The surface this antibody covers is a patchwork of helix, loop and strand on a bacterial transporter-associated domain-containing protein, with leucines lying among polar and charged side chains.

Target sequence: MEQAIGATGEEGLKPDDRFITLDANTFELDAALSIEDANDRLELGIPDGDYQTIAGFLLDQLQRLPKVGDRVRLGPVRFQIIEMDGNKIIRVRARRRVTSQKAAPTL

Starting antibody Fv: VH: QVQLVQSGAEVKETGESLNISCKVSGNSFKNKWISWVRQMPGNGLEWMGRIRLDDSDANYRPSFQGHVTISADKSTSTAYLQWRSLKASDTAMYYCARFQLRFDGGDLPTLIEVIWGQGTMVTVSS VL: EIVMTQSPLTLPVTPGAPASISCRSSQSLLNYYGINFLDWYLQKPGQSPQLLIYLASNRASGVPDRFSGSGSGTDFTLKISRVEAEDVGVYYCMQLYDGIDFGQGTRLEIK

Co-folded model of the target and the binder:
């Protein structure tokens, strides 16, 4: 992904496409991405729990076997399952809702 | 430690409304599903539907859709089962229950947490 | 909805004898990772149901080792190696693969 410097060991993350930034607030994630990495890199705010990955978090929230298109909301972040292999969650789209960071006079 | 405490037994007549409750005690109300299960006299267990307490997202077994309303009050950690107009066939024991899949350090559930309420007997006379 | 079918529906057993209860589902409860989403519950007279076996073969905490679960996919079995008087009640299988569905129940009796 980063053509100039993306493959070098500057960051402890793997060189693969475990997450892809679609825009400032929209990401596509490998569901096997760890909660720690997701929170550190993308500031998703996923709470600690018995699970270790995005897939585990989504299963915990849904409490049923997931399907493509299933959505989970976590505050300003919405997750949607976009790819499954059988019953395994493969890829997920995360979108953070934009709120005004700059204090509006009325806010 | 989560406990499910249900409201007391009810004796009603056909056509009356009813609201029975299931209070989740303990400190775990977020992202928690509570199921309602019916057991008619002499019969087995029937899952009716479930609700997530923190946002009131409800799922119903199709045969119960439109016949009961499942709702929640997040501020009191309470789930409700409601009838607008009771029928004699609504006579049953009603349980609330929590079926929570849990993970053991991986991305797959390997455990389940199960908690049952004590039951609410509802008797509807004609 | 997944149809859960138990047999037998009534199971008279001599004290100390083994017992076996069958549960069949209308579709597979086995997921991609090899997990079977099936539980077994016992409801003793006058009590709420209690978990015996979870995810097909795992005994719940406090459940005696005379209880065991086996099977995969669509066919599951609960076995009691030596039935005791305290085992009287109604046994239910329950799927949690897609929604929740119970079997009809098997009433275990001492004869």
């Amino acid at each position: 992904m980063e053509q100039a410097i993306g493959a070098t060991g500057e960051e402890g993350l793997k060189p693969d496409d475990r997450f892809i930034t679609l825009d400032a607030n929209t990401f596509e994630l490998d569901a096997a991405l760890s909660i720690e990495d997701a929170n550190d890199r993308l500031e998703l705010g996923i709470p600690d729990g018995d699970y270790q990955t995005i897939a585990g978090f989504l299963l915990d929230q849904l409490q049923r076997l997931p399907k493509v298109g299933d959505r989970v909301r976590l505050g300003p972040v919405r997750f949607q399952i976009i790819e499954m292999d059988g019953n395994k969650i493969i890829r997920v789209r995360a979108r953070r809702r934009v709120t005004s960071q700059k204090a509006a006079p009325t806010l | 430690q989560v406990q499910l405490v249900q409201s007391g037994a009810e004796v009603k007549e056909t056509g009356e409304s009813l609201n029975i409750s299931c209070k989740v005690s303990g400190n775990s109300f977020k992202n928690k599903w509570i199921s309602w299960v019916r057991q008619m006299p002499g019969n087995g267990l029937e899952w009716m539907g479930r609700i997530r307490l923190d946002d009131s997202d409800a799922n119903y077994r199709p045969s119960f859709q439109g016949h009961v309303t499942i709702s929640a009050d997040k501020s009191t950690s309470t789930a409700y089962l409601q009838w607008r107009s009771l029928k004699a066939s609504d006579t049953a024991m009603y349980y609330c229950a929590r079926f929570q899949l849990r993970f053991d350090g991986g991305d797959l559930p390997t455990l389940i947490e199960v908690i049952w309420g004590q039951g609410t007997m509802v008797t509807v006379s004609s | 909805e997944i149809v859960m079918t138990q047999s037998p529906l009534t199971l008279p057993v001599t004290p100390g004898a083994p017992a076996s209860i069958s549960c069949r589902s209308s579709q597979s409860l086995l997921n991609y990772y090899g997990i079977n989403f099936l539980d077994w519950y016992l409801q003793k007279p006058g009590q709420s149901p209690q978990l015996l076996i979870y995810l097909a073969s795992n005994r719940a905490s406090g459940v005696p080792d005379r209880f065991s679960g086996s099977g995969s996919g669509t066919d599951f079995t609960l076995k009691i190696s030596r039935v005791e008087a305290e085992d009287v009640g109604v046994y239910y299988c329950m799927q949690l693969y897609d929604g929740i569905d119970f079997g009809q129940g098997t009433r275990l009796e001492i004869k």

Binder residues are labelled HC (heavy chain) or LC (light chain), unlabelled residues belong to the target, and numbering is sequential along each chain. All structures and effects come from computational prediction, with no experiment to confirm them.

At the outset, HC W33, R50 and R52 hydrogen-bond to the target backbone from Q61 to Q63. CDR-H3 reaches across D50, T53 and L59, while LC tyrosines meet L65, N87 and K88. Each candidate is compared with its parent, the best design up to that point.

The first candidate pairs HC F99L with HC F103R in CDR-H3, and its predicted affinity is lower. In the parent, HC F99 only grazes Q63, but the HC F103 ring rests against D50, L59 and D60. The mutant has no reliable modelled placement. Arginine may suit the acids yet cover L59 poorly, though either mutation could be responsible.

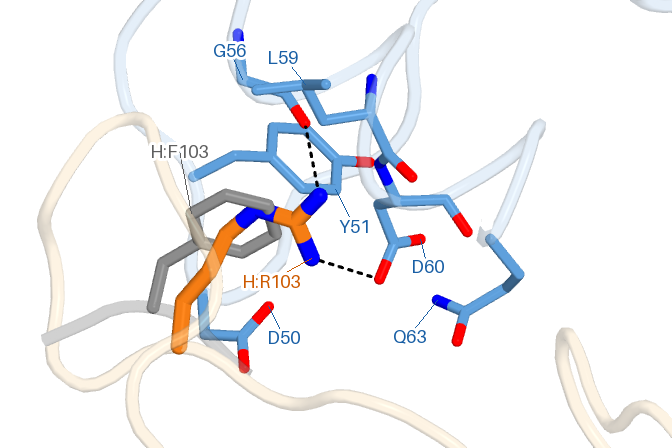
HC F103R near D50, L59 and D60, with the old side chain gray, the new one orange and target residues blue. Here and below, any dashes link polar atoms that lie close in one sampled model; some don't hold up in repeat predictions, and the text doesn't count them.

Combining HC L101I, G106D and D107F in CDR-H3 is predicted to strengthen binding. The antibody shifts, and where glycine made only glancing contact, HC D106 fits against Y51 and G56 and hydrogen-bonds to the Q52 and T53 backbone and the T53 side chain. A carboxylate is well suited to accepting such bonds. HC I101 keeps its backbone bond to Q63 and adds packing there, while HC F107 gives up the aspartate's T53 contact and just brushes L59. HC Q100 loosens from Q63, and HC F103 retains only L59. All three mutations pass into the new parent.

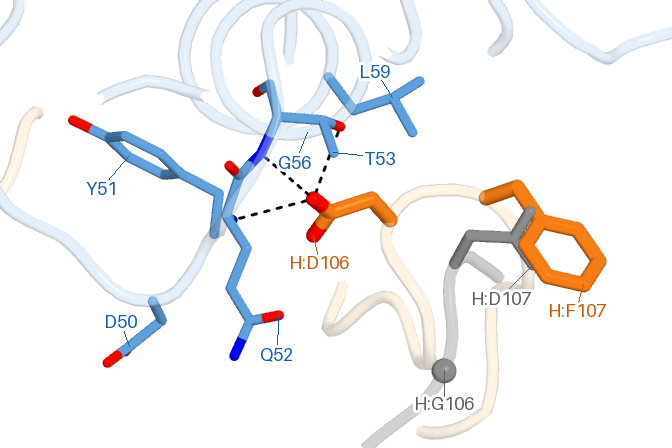
HC G106D and D107F near Y51, Q52, T53, G56 and L59, with the old binder laid onto the new pose.

With HC N59H, I101T and F103L, predicted affinity is much lower. HC H59 loses a faint contact with R64, and the antibody docks differently: HC T101 and L103 leave Q63 and L59 to make backbone bonds with T21 and F19. Reduced hydrophobic bulk in CDR-H3 may undermine the original fit.

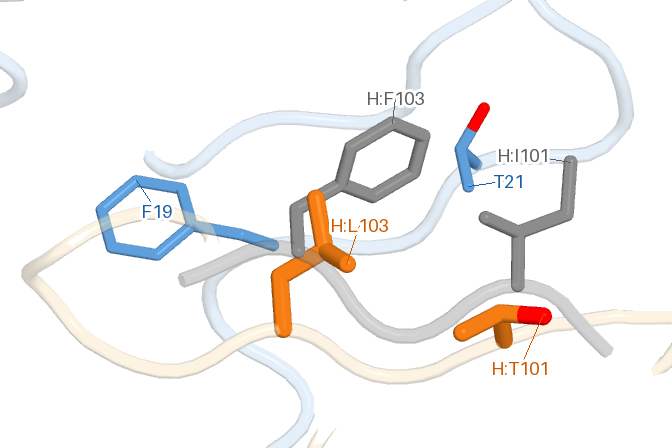
HC I101T and F103L beside T21 and F19, with the old binder laid onto the new pose.

Next come HC N31I, HC R50K and LC D98E, which together are predicted to weaken binding. HC I31 lets go of Q61, and LC E98 loses a marginal K67 contact. HC K50 remains near the like charge of R64 but lacks arginine's bonds to the L62 and Q63 backbone, plausibly because it has no broad guanidinium group. New HC K32 contacts with D60 and Q61 do not compensate.

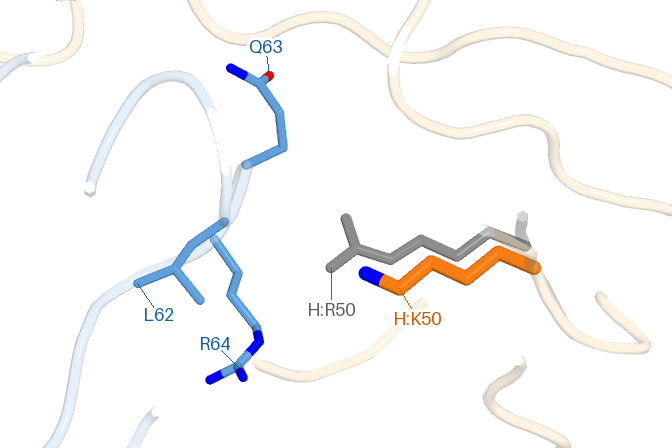
HC R50K beside L62, Q63 and R64.

A candidate carrying HC R50H, HC R52Y and LC Y32L has far lower predicted affinity. It replaces both CDR-H2 arginines that bond to the Q61–Q63 backbone, plus the tyrosine lying against G86 and N87. No dependable complex emerges, so the damage cannot be apportioned.

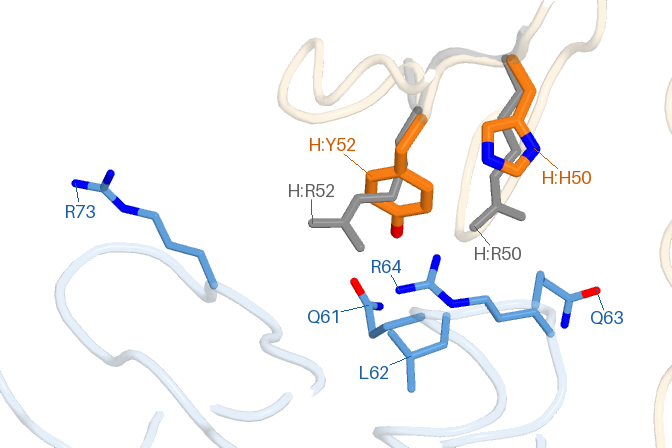
HC R50H and R52Y near Q61 to R64, with the variant laid onto the parent's pose.

HC K30T, alone in CDR-H1, is predicted to weaken binding. Neither side chain steadily touches the target, so direct contacts offer no explanation. The antibody does shift, separating HC N31 from Q61 and LC F37 from L65.

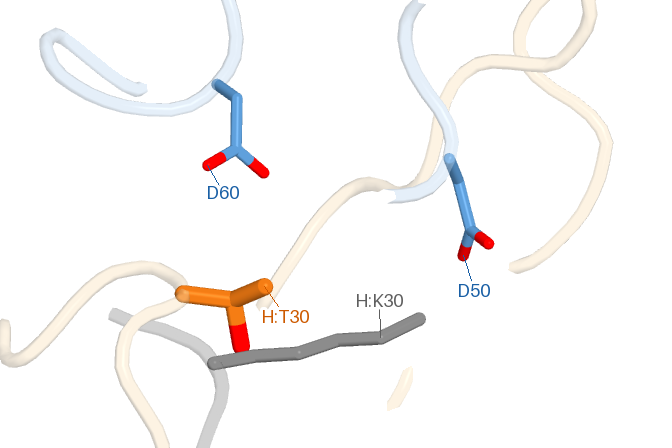
HC K30T with D50 and D60.

For HC Q100G, predicted affinity is sharply lower. The glutamine only skims Q63, yet without it the antibody finds no convincing position. Glycine may make CDR-H3 too flexible to present its contact residues.

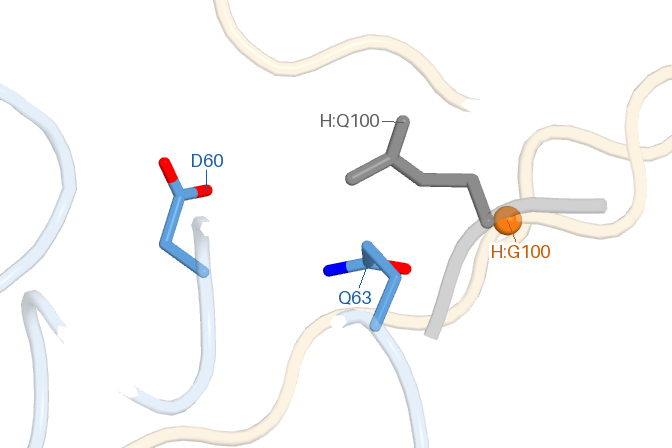
HC Q100G near D60 and Q63, with the variant laid onto the parent's pose.

Together, HC K30T, HC D106S and LC Y32S are predicted to weaken binding greatly. The modelled complex becomes uncertain. Serine lacks the charge and reach of aspartate at Q52 and T53, and offers less surface than tyrosine at G86 and N87, so both serines are suspects, along with the threonine.

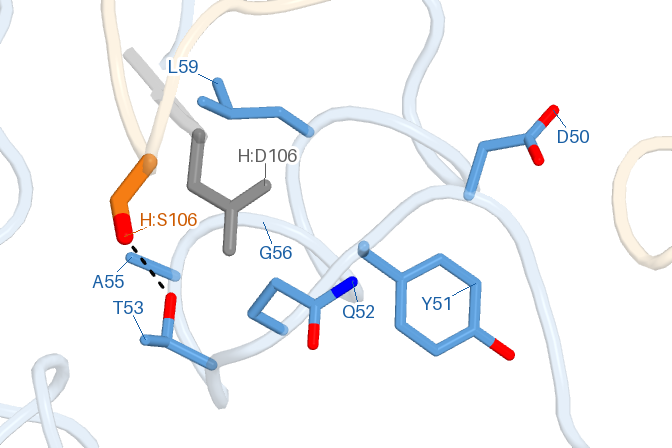
HC D106S beside Y51, Q52, T53 and G56.

LC F37I in CDR-L1 gives much lower predicted affinity. Phenylalanine lies against L65, whereas the shorter, branched isoleucine makes no lasting contact. As the antibody shifts, HC Q100 regains Q63, but HC D106 leaves Y51 and LC Y32 loses its backbone bond to N87. Reach seems to matter here as well as hydrophobicity.

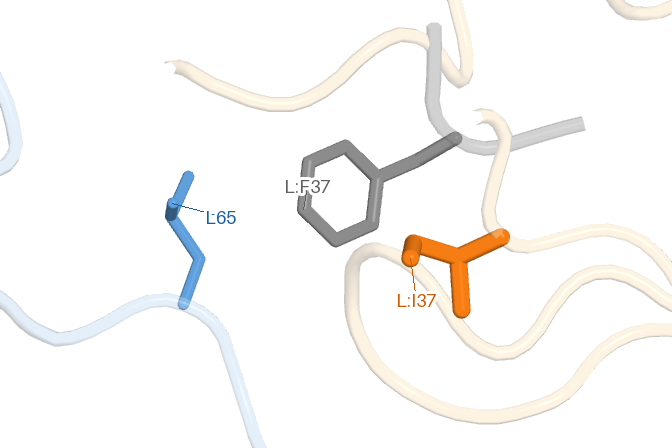
LC F37I beside L65.

When HC K30R, W33H and N59W are combined, predicted affinity is far lower. No trustworthy arrangement results. In the parent, HC K30 and N59 contribute little directly, while HC W33 bonds to the Q61 backbone and leans on Q63. Losing that large ring is a plausible cause, though untested alone.

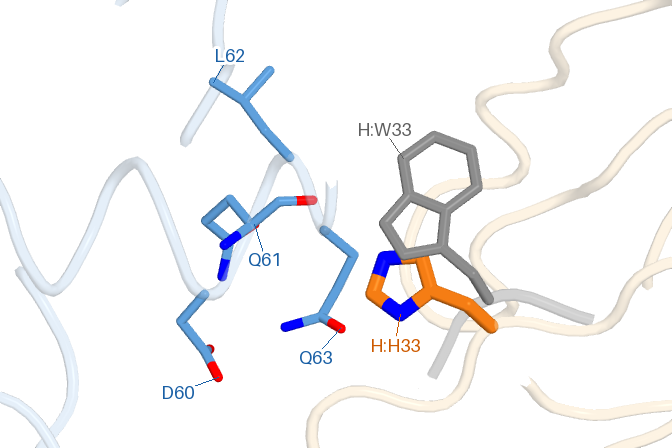
HC W33H near Q61 and Q63, with the variant laid onto the parent's pose.

HC N59D in CDR-H2 is predicted to strengthen binding. The asparagine hardly reaches R64, but the similarly sized aspartate forms a salt bridge with it. Negative charge may also ease the repulsion between HC R50 and R64. Although HC N31 slips off Q61, this candidate becomes the parent.

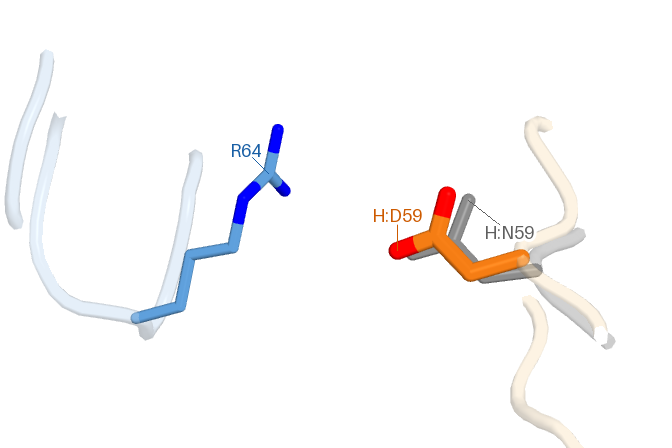
HC N59D beside R64.

With HC D106I, predicted affinity is much lower. Isoleucine's side chain cannot hydrogen-bond to Q52 or T53, and the antibody has no credible placement. Hydrophobic bulk appears a poor match for this polar spot.

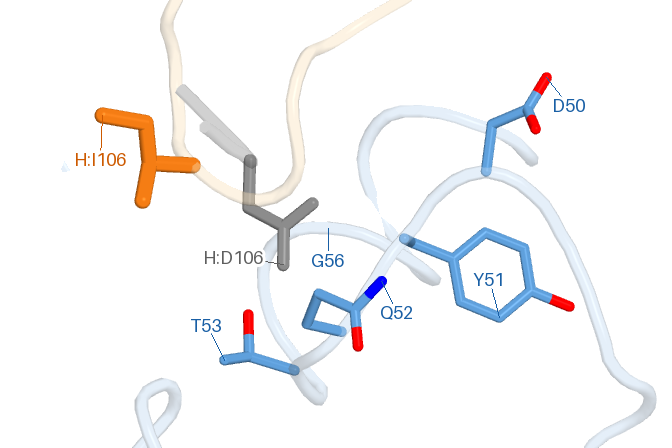
HC D106I among Y51, Q52, T53 and G56.

Pairing HC K30T with HC L108R is predicted to weaken binding severely. The complex is left ill-defined. In this parent HC K30 merely brushes D48 and HC L108 has no persistent target contact, so the contacts leave the loss unexplained.

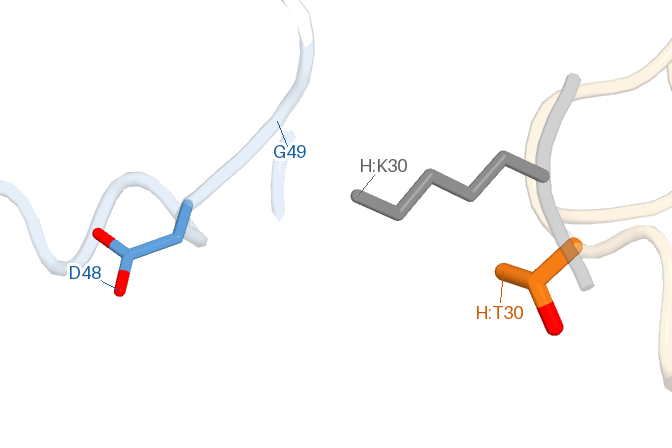
HC K30T near D48 and G49, with the variant laid onto the parent's pose.

Pairing HC K30T with LC N31D yields higher predicted affinity. LC N31 only grazes L65 and N87, whereas aspartate nestles against N87 and hydrogen-bonds to it. HC F107 now meets K88, and LC Y33 bonds to the D85 backbone. These gains apparently outweigh the lost links from HC R52 to Q61, HC D59 to R64 and LC Y32 to the N87 backbone. HC T30 makes no steady contact and was unfavorable alone in an earlier parent, which points toward LC D31 without isolating it. Both mutations are carried forward.

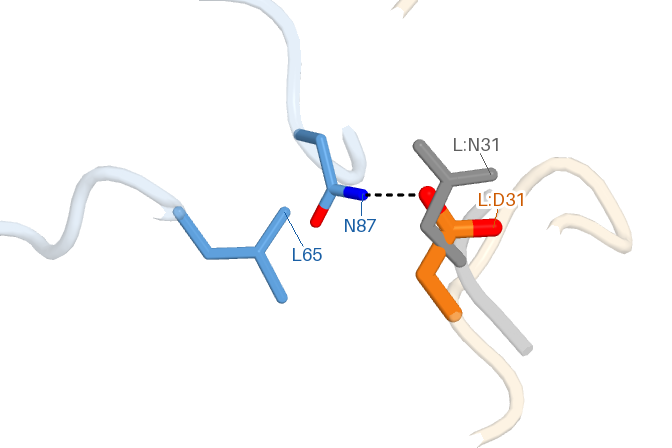
LC N31D beside L65 and N87.

Reverting with HC D106G is predicted to weaken binding substantially. Glycine only skims T53, A55, G56 and L59, and the aspartate's hydrogen bonds vanish. LC Y32 settles against N87, but LC Y33 loses its D85 bond. This single mutation supports a central role for HC D106.

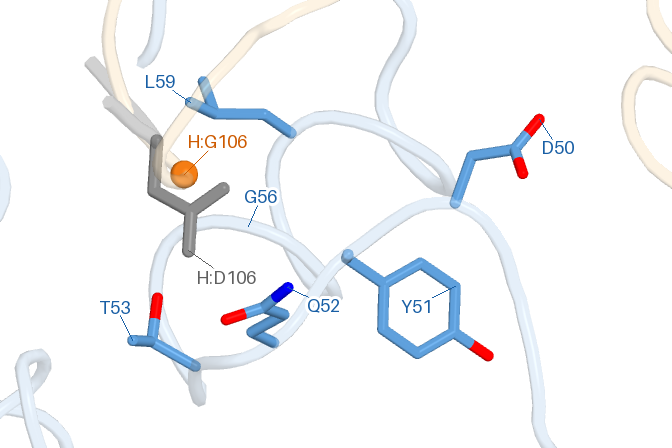
HC D106G near Y51, Q52, T53 and G56.

For LC L29V with LC I35T, predicted affinity is lower. Neither position steadily contacts the target before or after. LC D31 loses its packing against N87, even as HC D59 recovers its salt bridge to R64. The original side chains may help shape CDR-L1.

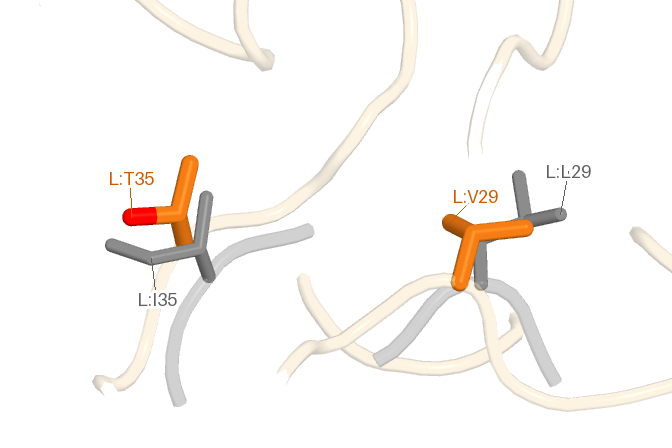
LC L29V and I35T, with no target residue close enough to draw.

The best design overall carries HC K30T, N59D, L101I, G106D and D107F with LC N31D. Its predicted affinity is far higher than at the start, and its modelled interface is moderately confident. The HC R52 bond and HC N31 contact with Q61 reappear in the final model, suggesting that they come and go.

Final sequences: VH: QVQLVQSGAEVKETGESLNISCKVSGNSFTNKWISWVRQMPGNGLEWMGRIRLDDSDADYRPSFQGHVTISADKSTSTAYLQWRSLKASDTAMYYCARFQIRFDGDFLPTLIEVIWGQGTMVTVSS VL: EIVMTQSPLTLPVTPGAPASISCRSSQSLLDYYGINFLDWYLQKPGQSPQLLIYLASNRASGVPDRFSGSGSGTDFTLKISRVEAEDVGVYYCMQLYDGIDFGQGTRLEIK

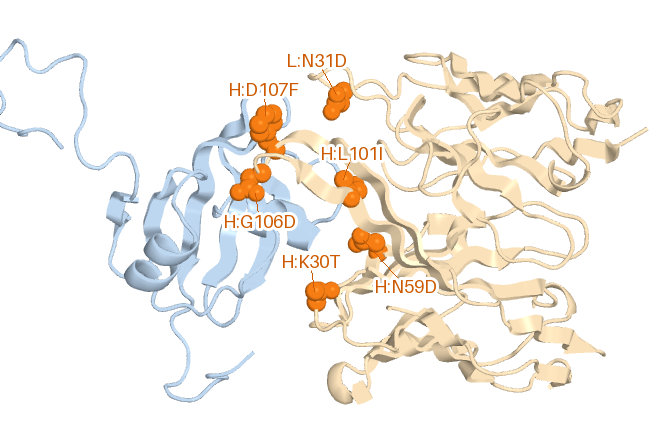
The final complex, with the target pale blue, the binder pale orange and mutated side chains as orange spheres.

For this target, the predictions most clearly favor aspartate at HC 106, to hydrogen-bond with Q52 and T53, and phenylalanine at LC 37, to reach L65. Aspartate is also favored at HC 59 near R64, although that salt bridge is intermittent. With evidence only from combined mutations, they favor aspartate at LC 31 for N87, tryptophan at HC 33 and arginines at HC 50 and 52 for the Q61–Q63 backbone, and hydrophobic side chains at HC 101 and 103 for Q63 and L59. Aromatic rings at HC 107 and LC 32, 33 and 97 complete the modelled cover of L65 and G86–K88. They argue against removing the carboxylate at HC 106, shortening LC 37, placing glycine at HC 100, or assuming that a loop residue without target contacts is free to change.